# Substitutions in an antibody Fv directed at a Rap1a immunity protein

The binder covered a highly charged surface of a Rap1a immunity protein domain-containing protein from Betaproteobacteria, formed by helices and adjoining loops. All structures and binding effects described here came from calculation rather than experiment.

Target sequence: MPHIHRSHFTWNLLRAAAAALALGLACNAASAMTLREMRALEKSDKKQGENYINYFLVGAMEGALEAHNQAVRNGAKPSICLNGRRLEPHMARSLFDTELKRNVGVYEADMSVQLVIANALTTVYAC

Starting Fv: VH: QVQLQESGPGLVKPSQTLSLTCTVSAYSIISGLFWNWIRQHPGKGLEWIGYISSRGSTNYNPSLKSRVTISRDTSKNQFSLKLSSVTAADTAVYYCARDGIQGFFDSWGQGTTLTVSS VL: DIQMTQSPSSLSASVGDRVTITCRASQNIRNKLAWYQQKPGKVPKPLIYSADMLQSGVPSRFSGSGSGTDFTLTISSLQPEDVATYFCHQDYSGLHTFGAGTKLELK

Predicted structure:
Amino acid sequence: MPHIHRSHFTWNLLRAAAAALALGLACNAASAMTLREMRALEKSDKKQGENYINYFLVGAMEGALEAHNQAVRNGAKPSICLNGRRLEPHMARSLFDTELKRNVGVYEADMSVQLVIANALTTVYAC
Amino acid sequence: QVQLQESGPGLVKPSQTLSLTCTVSAYSIISGLFWNWIRQHPGKGLEWIGYISSRGSTNYNPSLKSRVTISRDTSKNQFSLKLSSVTAADTAVYYCARDGIQGFFDSWGQGTTLTVSS
Amino acid sequence: DIQMTQSPSSLSASVGDRVTITCRASQNIRNKLAWYQQKPGKVPKPLIYSADMLQSGVPSRFSGSGSGTDFTLTISSLQPEDVATYFCHQDYSGLHTFGAGTKLELK
Repeated sequence: MPHIHRSHFTWNLLRAAAAALALGLACNAASAMTLREMRALEKSDKKQGENYINYFLVGAMEGALEAHNQAVRNGAKPSICLNGRRLEPHMARSLFDTELKRNVGVYEADMSVQLVIANALTTVYAC
Repeated sequence: QVQLQESGPGLVKPSQTLSLTCTVSAYSIISGLFWNWIRQHPGKGLEWIGYISSRGSTNYNPSLKSRVTISRDTSKNQFSLKLSSVTAADTAVYYCARDGIQGFFDSWGQGTTLTVSS
Repeated sequence: DIQMTQSPSSLSASVGDRVTITCRASQNIRNKLAWYQQKPGKVPKPLIYSADMLQSGVPSRFSGSGSGTDFTLTISSLQPEDVATYFCHQDYSGLHTFGAGTKLELK
């Protein structure tokens, strides 16, 4: 078995396996805030918990938009159309709250806050 | 449909500990969010006593905190209230209730009357 | 601690009347307000959550409004079965408090 041939093939598999492992670890380490965790924060510290949730929602909104924009750059069909509008940070809480309260029975405690705000964006700014 | 049912002794002597249990059916208490105790004095309004979360953390009404313990038994799908050093002022109907994702008490037990009398 | 001031404490109205019950919070609670109906000898029943959202199975003559500190429950056309005591409830930051209740009776 030639060293170069086995080395080339095994190096590509090792690089692919390392990339898959890194993605798996990143997914586990970046676990999203659940609705359960968000409700617990609301109850634990009035002002600090509320501020943390608001900052998280801004990040989730901006992250969802960037993920959508990257998917569109890679050929996905657009599902969020801002039509020249700019998302302001304060809008994240309103988008989240409206989506959650208007969709009784859709969301469960272990679903992510990210999922709620992503769905809100596609609903409010539907193409 | 989630169902909650309170059980307890009905009558307790002053200075003793009141102990109530809420049995939850058709829904796991570890799948929920907050499991609450609420009471209503005769002819009066509602008073929140406290909760235990699905993760086991507790929060109590500050006016009762020194006398209240809320606990759970996940194997029996139950949560319980202990209120120590009771007086006639603790006579009330006691309810258990679920606080879910929408942030209100969406499911209530039928209530159980607890009388404190010598 | 957040106090809920509910008014009136009681009222009498005729069938078909528009009924308005108010709650005022001692501080901003955003929309973290619910309304409950309690008929004599019964458990409280949720009517309204998040200040203005009608619970499933509740008649459309019930509505809620308000945000921040001032909240209103409205019955657009009173029916005989609406005789009950009504409570508001806040859950801002995990310390739950209720209004003292409004006893609604028929004239």

Numbering runs sequentially along each chain, and binder residues are marked VH or VL. Each candidate was built on the reference, the leading design at that point, and compared with it.

## 1. VH position 51

With Y to S at position 51 of VH, the candidate came out far behind in the prediction. The CDR-H2 tyrosine had rested against target K43, whereas serine made no lasting contact, and VH F34 also lost touch with target R39. Serine was probably too short to support this part of the interface.

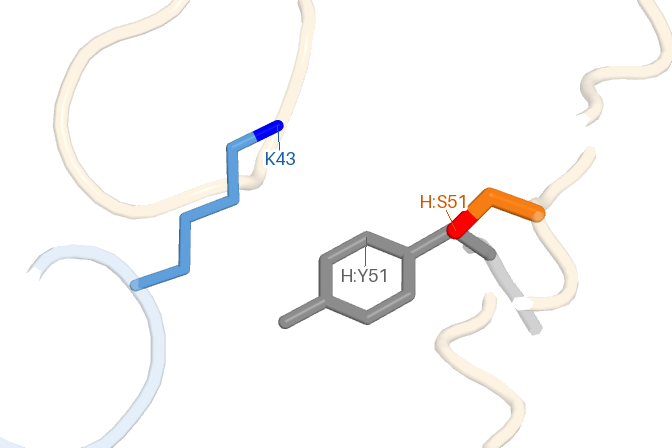
Y to S at VH position 51 is shown near target K43, with the old side chain gray, the new one orange and target residues blue. Dashes in these pictures mark polar contacts in a single prediction; only those that persist from model to model count as bonds in the text.

## 2. VH position 101

Substituting I to A at position 101 of VH put the candidate far behind in the prediction. This CDR-H3 isoleucine had nestled among target L35, L100, E108 and A109, with its backbone hydrogen-bonded to R39. The alanine variant could not be placed reliably, suggesting that the larger nonpolar side chain anchored the loop.

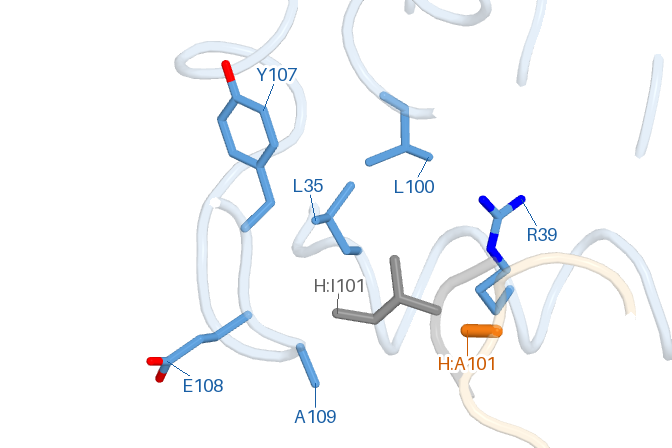
I to A at VH position 101 is overlaid on the earlier pose, with target L35, R39, L100, Y107, E108 and A109.

## 3. VH position 101 and VL position 30

A candidate combining I to A at position 101 of VH with R to K at position 30 of VL also finished far behind in the prediction. The CDR-L1 arginine had formed a salt bridge with target E50, close to the like-charged R93. Placement was again uncertain. Because alanine alone had been so costly, the lysine's own effect remained unclear.

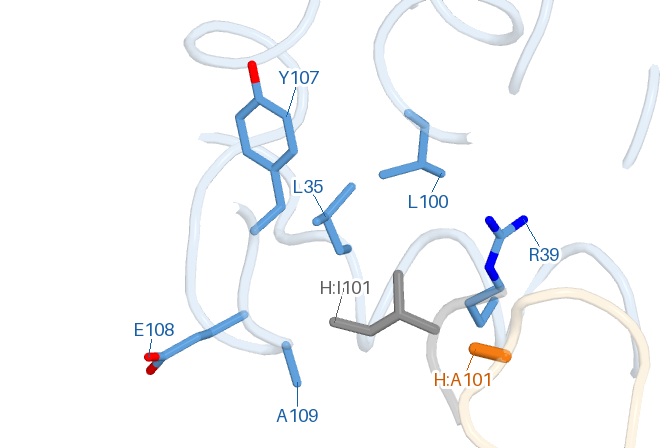
I to A at VH position 101 is superimposed on the earlier pose, beside target L35, R39, L100, Y107, E108 and A109.

## 4. VH positions 32 and 33

G to A at position 32 and L to R at position 33, both in VH, left the candidate far behind in the prediction. In CDR-H1, the glycine backbone had hydrogen-bonded to target R36, and the leucine had lain against R36 and A109. No dependable binding arrangement emerged. Arginine may have been repelled by this basic patch, or alanine may have strained the loop; the two were not separated.

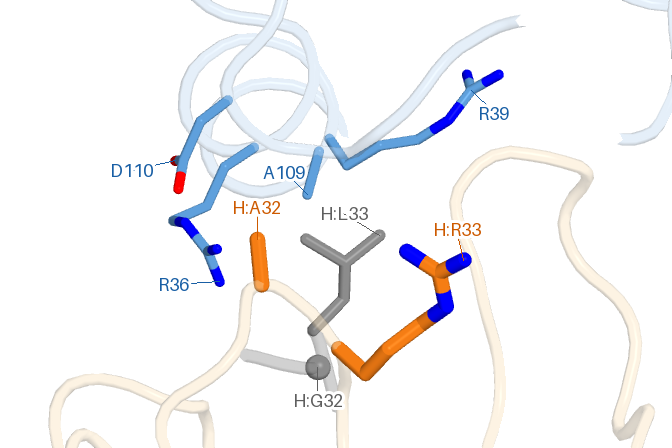
G to A at VH position 32 and L to R at 33 are overlaid on the earlier pose, with target R36, R39, A109 and D110.

## 5. VL position 96

The substitution H to E at position 96 of VL came out ahead in the prediction. The CDR-L3 histidine's hydrogen bond to target K43 became a salt bridge. A full negative charge likely suited this lysine better than a mostly neutral ring did. The candidate became the reference.

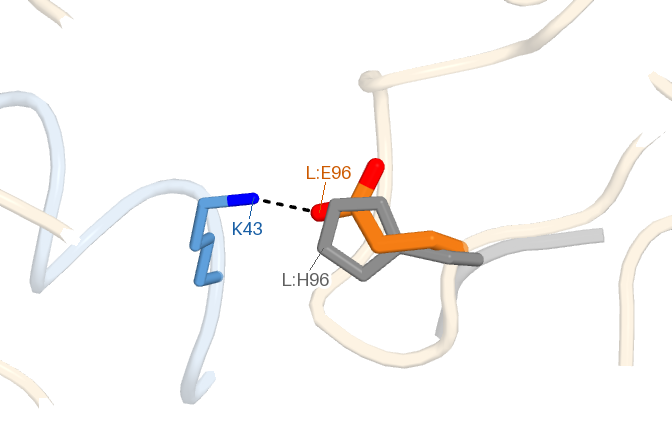
H to E at VL position 96 is shown with target K43.

## 6. VL position 32

After K to Y at position 32 of VL, the prediction was about level with the reference. The CDR-L1 lysine had sat near the like-charged target R39. Tyrosine leaned against R39 and E42 and hydrogen-bonded to E42, while VL D91 gained a backbone hydrogen bond to R39. However, VH D99 and G100 lost their bonds to R39, and VH I101 lost contact with target E108. Gains and losses apparently cancelled, and the lysine stayed.

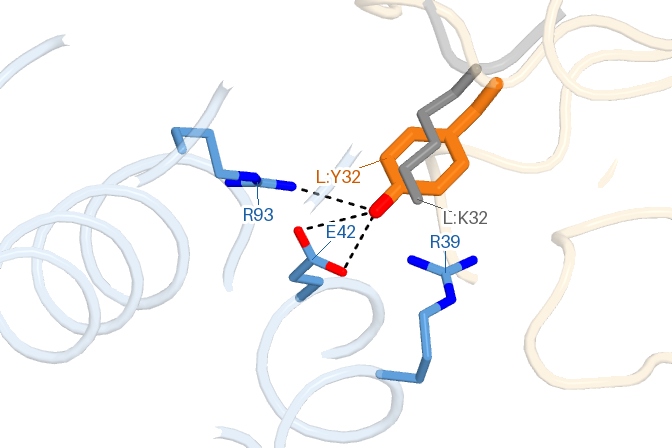
K to Y at VL position 32 is shown among target R39, E42 and R93.

## 7. VL position 52

The candidate carrying D to S at position 52 of VL fell behind in the prediction. The CDR-L2 aspartate had formed a salt bridge with target K101, which serine only grazed. Elsewhere, the VH I101 backbone bonded to target R39, and VL K32 paired with target E42 while nearing the like-charged R93. These shifts seemingly did not replace the lost charge pair.

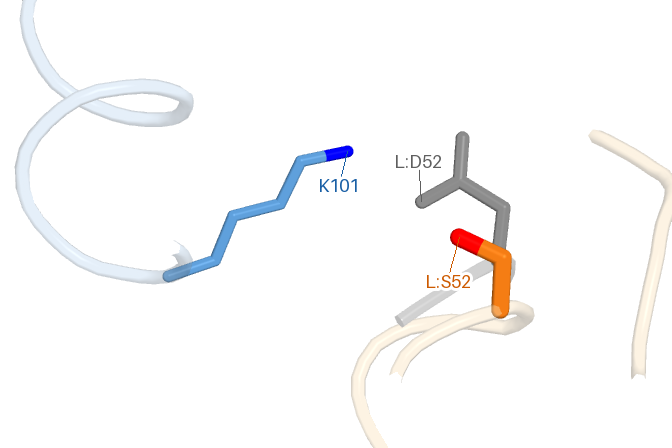
D to S at VL position 52 is shown beside target K101.

## 8. VH position 51

Y to R at position 51 of VH made little difference to the prediction. Arginine kept the contact with target K43, although it brought like charges together. At target R39, the VH I101 backbone gained a hydrogen bond while VH D99 and G100 lost their bonds. Taken with the serine result, this suggested that reach mattered more here than an aromatic ring. Tyrosine was retained.

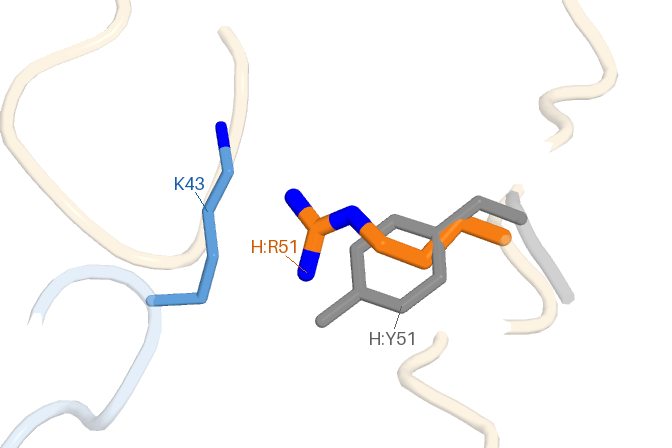
Y to R at VH position 51 is shown next to target K43.

## 9. VL positions 93 and 94

Together, S to I at position 93 and G to K at position 94 of VL came out behind in the prediction. In CDR-L3, serine had contacted target K46, whereas isoleucine only brushed E42, K43 and D45. Glycine had scarcely reached target K43; lysine bonded to it backbone to backbone and formed a salt bridge with D45. These favorable-looking additions did not explain the setback, which could not be assigned to either substitution.

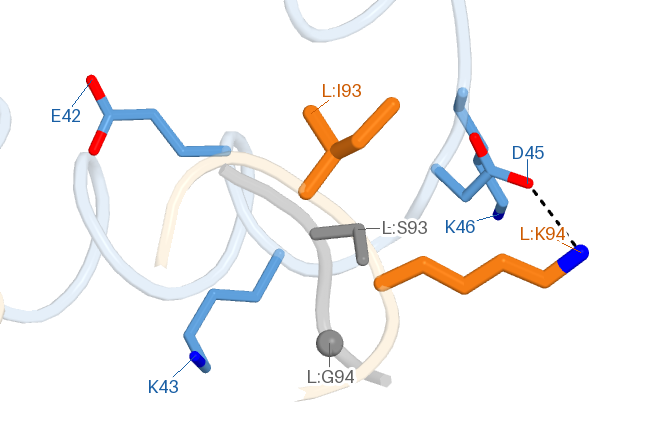
S to I at VL position 93 and G to K at 94 are shown with target E42, K43, D45 and K46.

## 10. VH positions 34 and 103

The prediction placed F to M at position 34 of VH, combined with G to P at position 103 of VH, far behind. The CDR-H1 phenylalanine had pressed against target R39 and K43, but methionine met A40 instead. Proline, like glycine, made only glancing contact with R39, and VL K32 moved near the like-charged target R93. Losing the aromatic face or stiffening CDR-H3 could each have contributed.

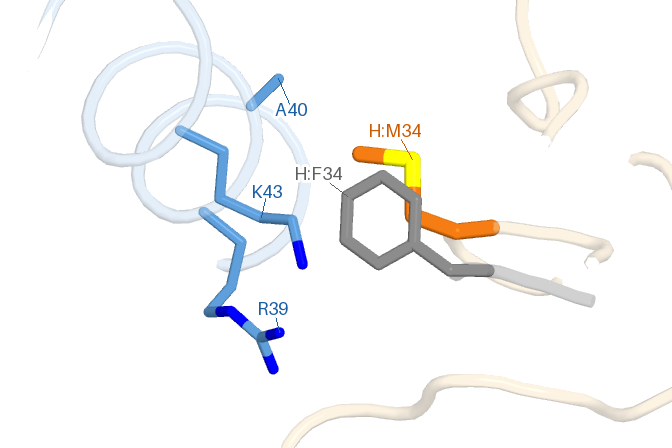
F to M at VH position 34 is shown with target R39, A40 and K43.

## 11. VL position 31

N to I at position 31 of VL moved the candidate ahead in the prediction. The CDR-L1 asparagine had only skimmed target K101, whereas isoleucine settled against D97, and neighboring VL K32 gained a salt bridge with target E42. Since isoleucine cannot pair with a charge, a closer steric fit was the likelier benefit. This candidate became the reference.

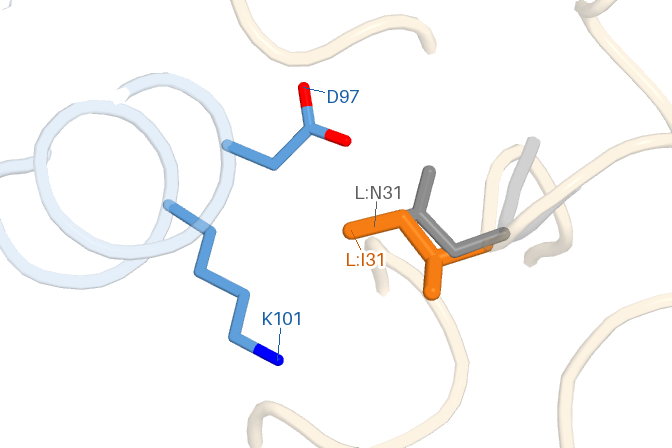
N to I at VL position 31 is shown with target D97 and K101.

## 12. VH position 31

With S to G at position 31 of VH, the prediction was essentially unchanged. Both residues made only marginal contact with target R36 and A109, so the hydroxyl in CDR-H1 probably contributed little. The reference kept serine.

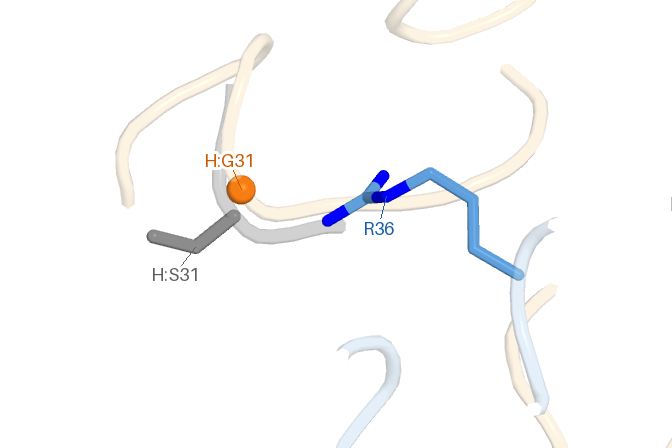
S to G at VH position 31 is shown near target R36.

## 13. VL position 50

The candidate with S to A at position 50 of VL roughly tied with the reference in the prediction. Both small CDR-L2 side chains lay against target K101, implying that this contact did not need a hydroxyl. The substitution was not carried forward.

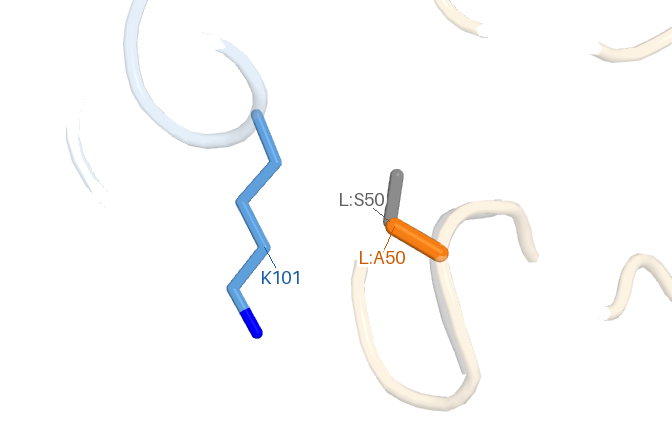
S to A at VL position 50 is shown beside target K101.

## 14. VH position 33

Changing L to N at position 33 of VH sent the candidate far behind in the prediction. Leucine had touched target R36, R39 and A109, but asparagine held no persistent contact. The VH G32 backbone bond to target R36 disappeared, as did the VL R30 contact with target R93, which VL K32 now approached. New hydrogen bonds from VL Y92 and G94 to target E50 and K43, respectively, did not compensate. Asparagine apparently offered neither nonpolar surface nor a complementary charge.

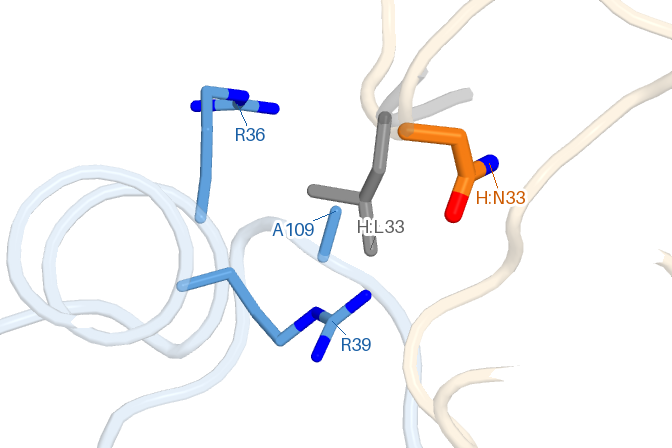
L to N at VH position 33 is shown with target R36, R39 and A109.

## 15. VH position 33 and VL position 92

L to E at position 33 of VH, with Y to K at position 92 of VL, came out ahead in the prediction. Glutamate traded leucine's nonpolar contacts for a salt bridge with target R39. In CDR-L3, lysine traded tyrosine's contact with target K46 for a salt bridge with E50. VL S93 and the VL G94 backbone gained hydrogen bonds to target D45, and G94 also bonded to the K43 backbone.

The new charge pairs and bonds plausibly outweighed the lost hydrogen bonds from VH G32 and S54 to target R36 and the lost VH I101 contact with target L100. Neither substitution was tested alone, and both entered the reference.

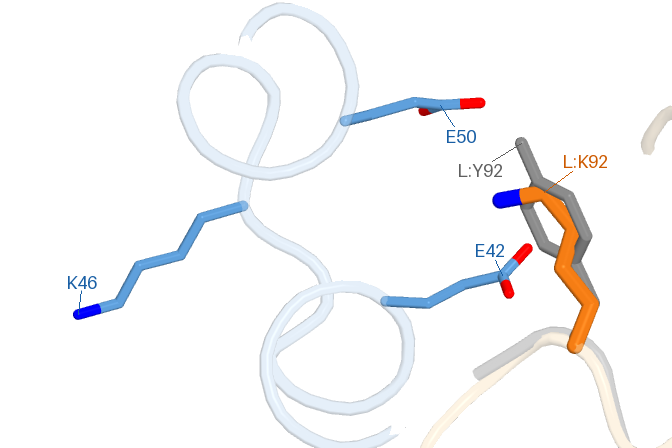
Y to K at VL position 92 is shown with target E42, K46 and E50.

## 16. VH positions 34 and 101

A candidate with F to H at position 34 and I to E at position 101, both in VH, landed far behind in the prediction. The Fv was modelled on a different patch. Histidine contacted target N83 and R85 in place of R39 and K43, and glutamate contacted M91, S94 and Y125 in place of L35 and E108. Altering two packing residues together, including putting a charge where acidic target E108 had been, may have disfavored the original site.

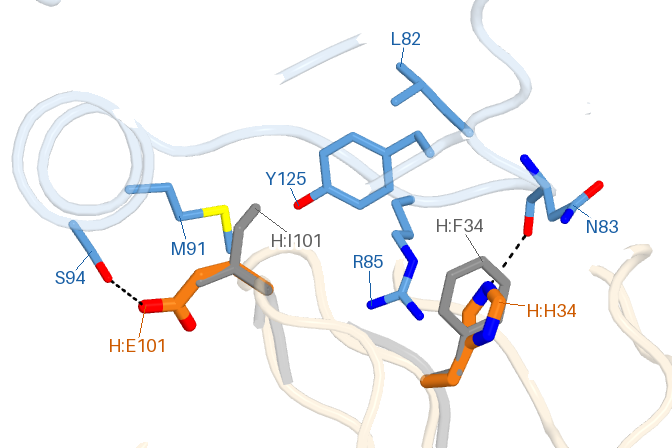
F to H at VH position 34 and I to E at 101 are shown with target L82, N83, R85, M91, S94 and Y125, the old binder overlaid on the new pose.

## The resulting design

Candidate 15 was the best overall, far ahead of the starting Fv in the prediction and with a confidently modelled interface. Its new residues were VH E33 and VL I31, K92 and E96.

Final Fv: VH: QVQLQESGPGLVKPSQTLSLTCTVSAYSIISGEFWNWIRQHPGKGLEWIGYISSRGSTNYNPSLKSRVTISRDTSKNQFSLKLSSVTAADTAVYYCARDGIQGFFDSWGQGTTLTVSS VL: DIQMTQSPSSLSASVGDRVTITCRASQNIRIKLAWYQQKPGKVPKPLIYSADMLQSGVPSRFSGSGSGTDFTLTISSLQPEDVATYFCHQDKSGLETFGAGTKLELK

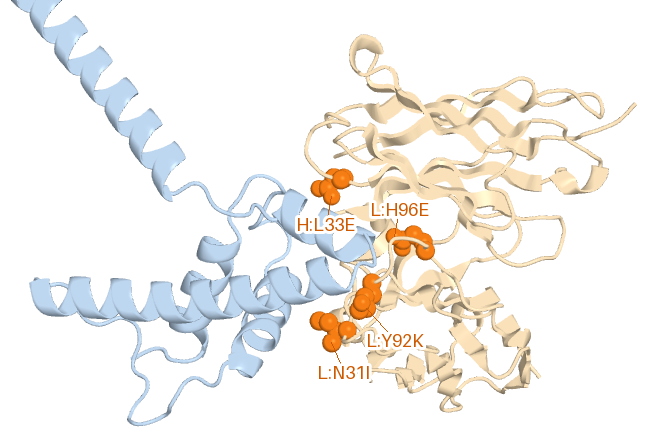
The whole final complex is shown with the target pale blue, the binder pale orange and the side chains that differ from the start as orange spheres.

## What the predictions favor at this surface

The predictions favored acidic partners for the target's basic residues. VH D99 and VL D91 paired with both R39 and K43, VH E33 with R39, VL E96 with K43, and VL D52 with K101. Lysine at VL 92 complemented target E50, although it was tested only alongside VH E33.

Shape also appeared important. The favored side chains were isoleucine at VH 101 against target L35 and E108, isoleucine at VL 31 against D97, and tyrosine or arginine at VH 51 against K43. Phenylalanine at VH 34 seemed worth keeping, though it was never replaced alone. VH 31 and VL 50 tolerated small substitutions, and VL 32 accepted tyrosine without gain.

The predictions argued against alanine at VH 101, serine at VH 51 or VL 52, and asparagine at VH 33. Arginine at VH 33 and glutamate at VH 101 were also suspect, on the weaker evidence of paired substitutions.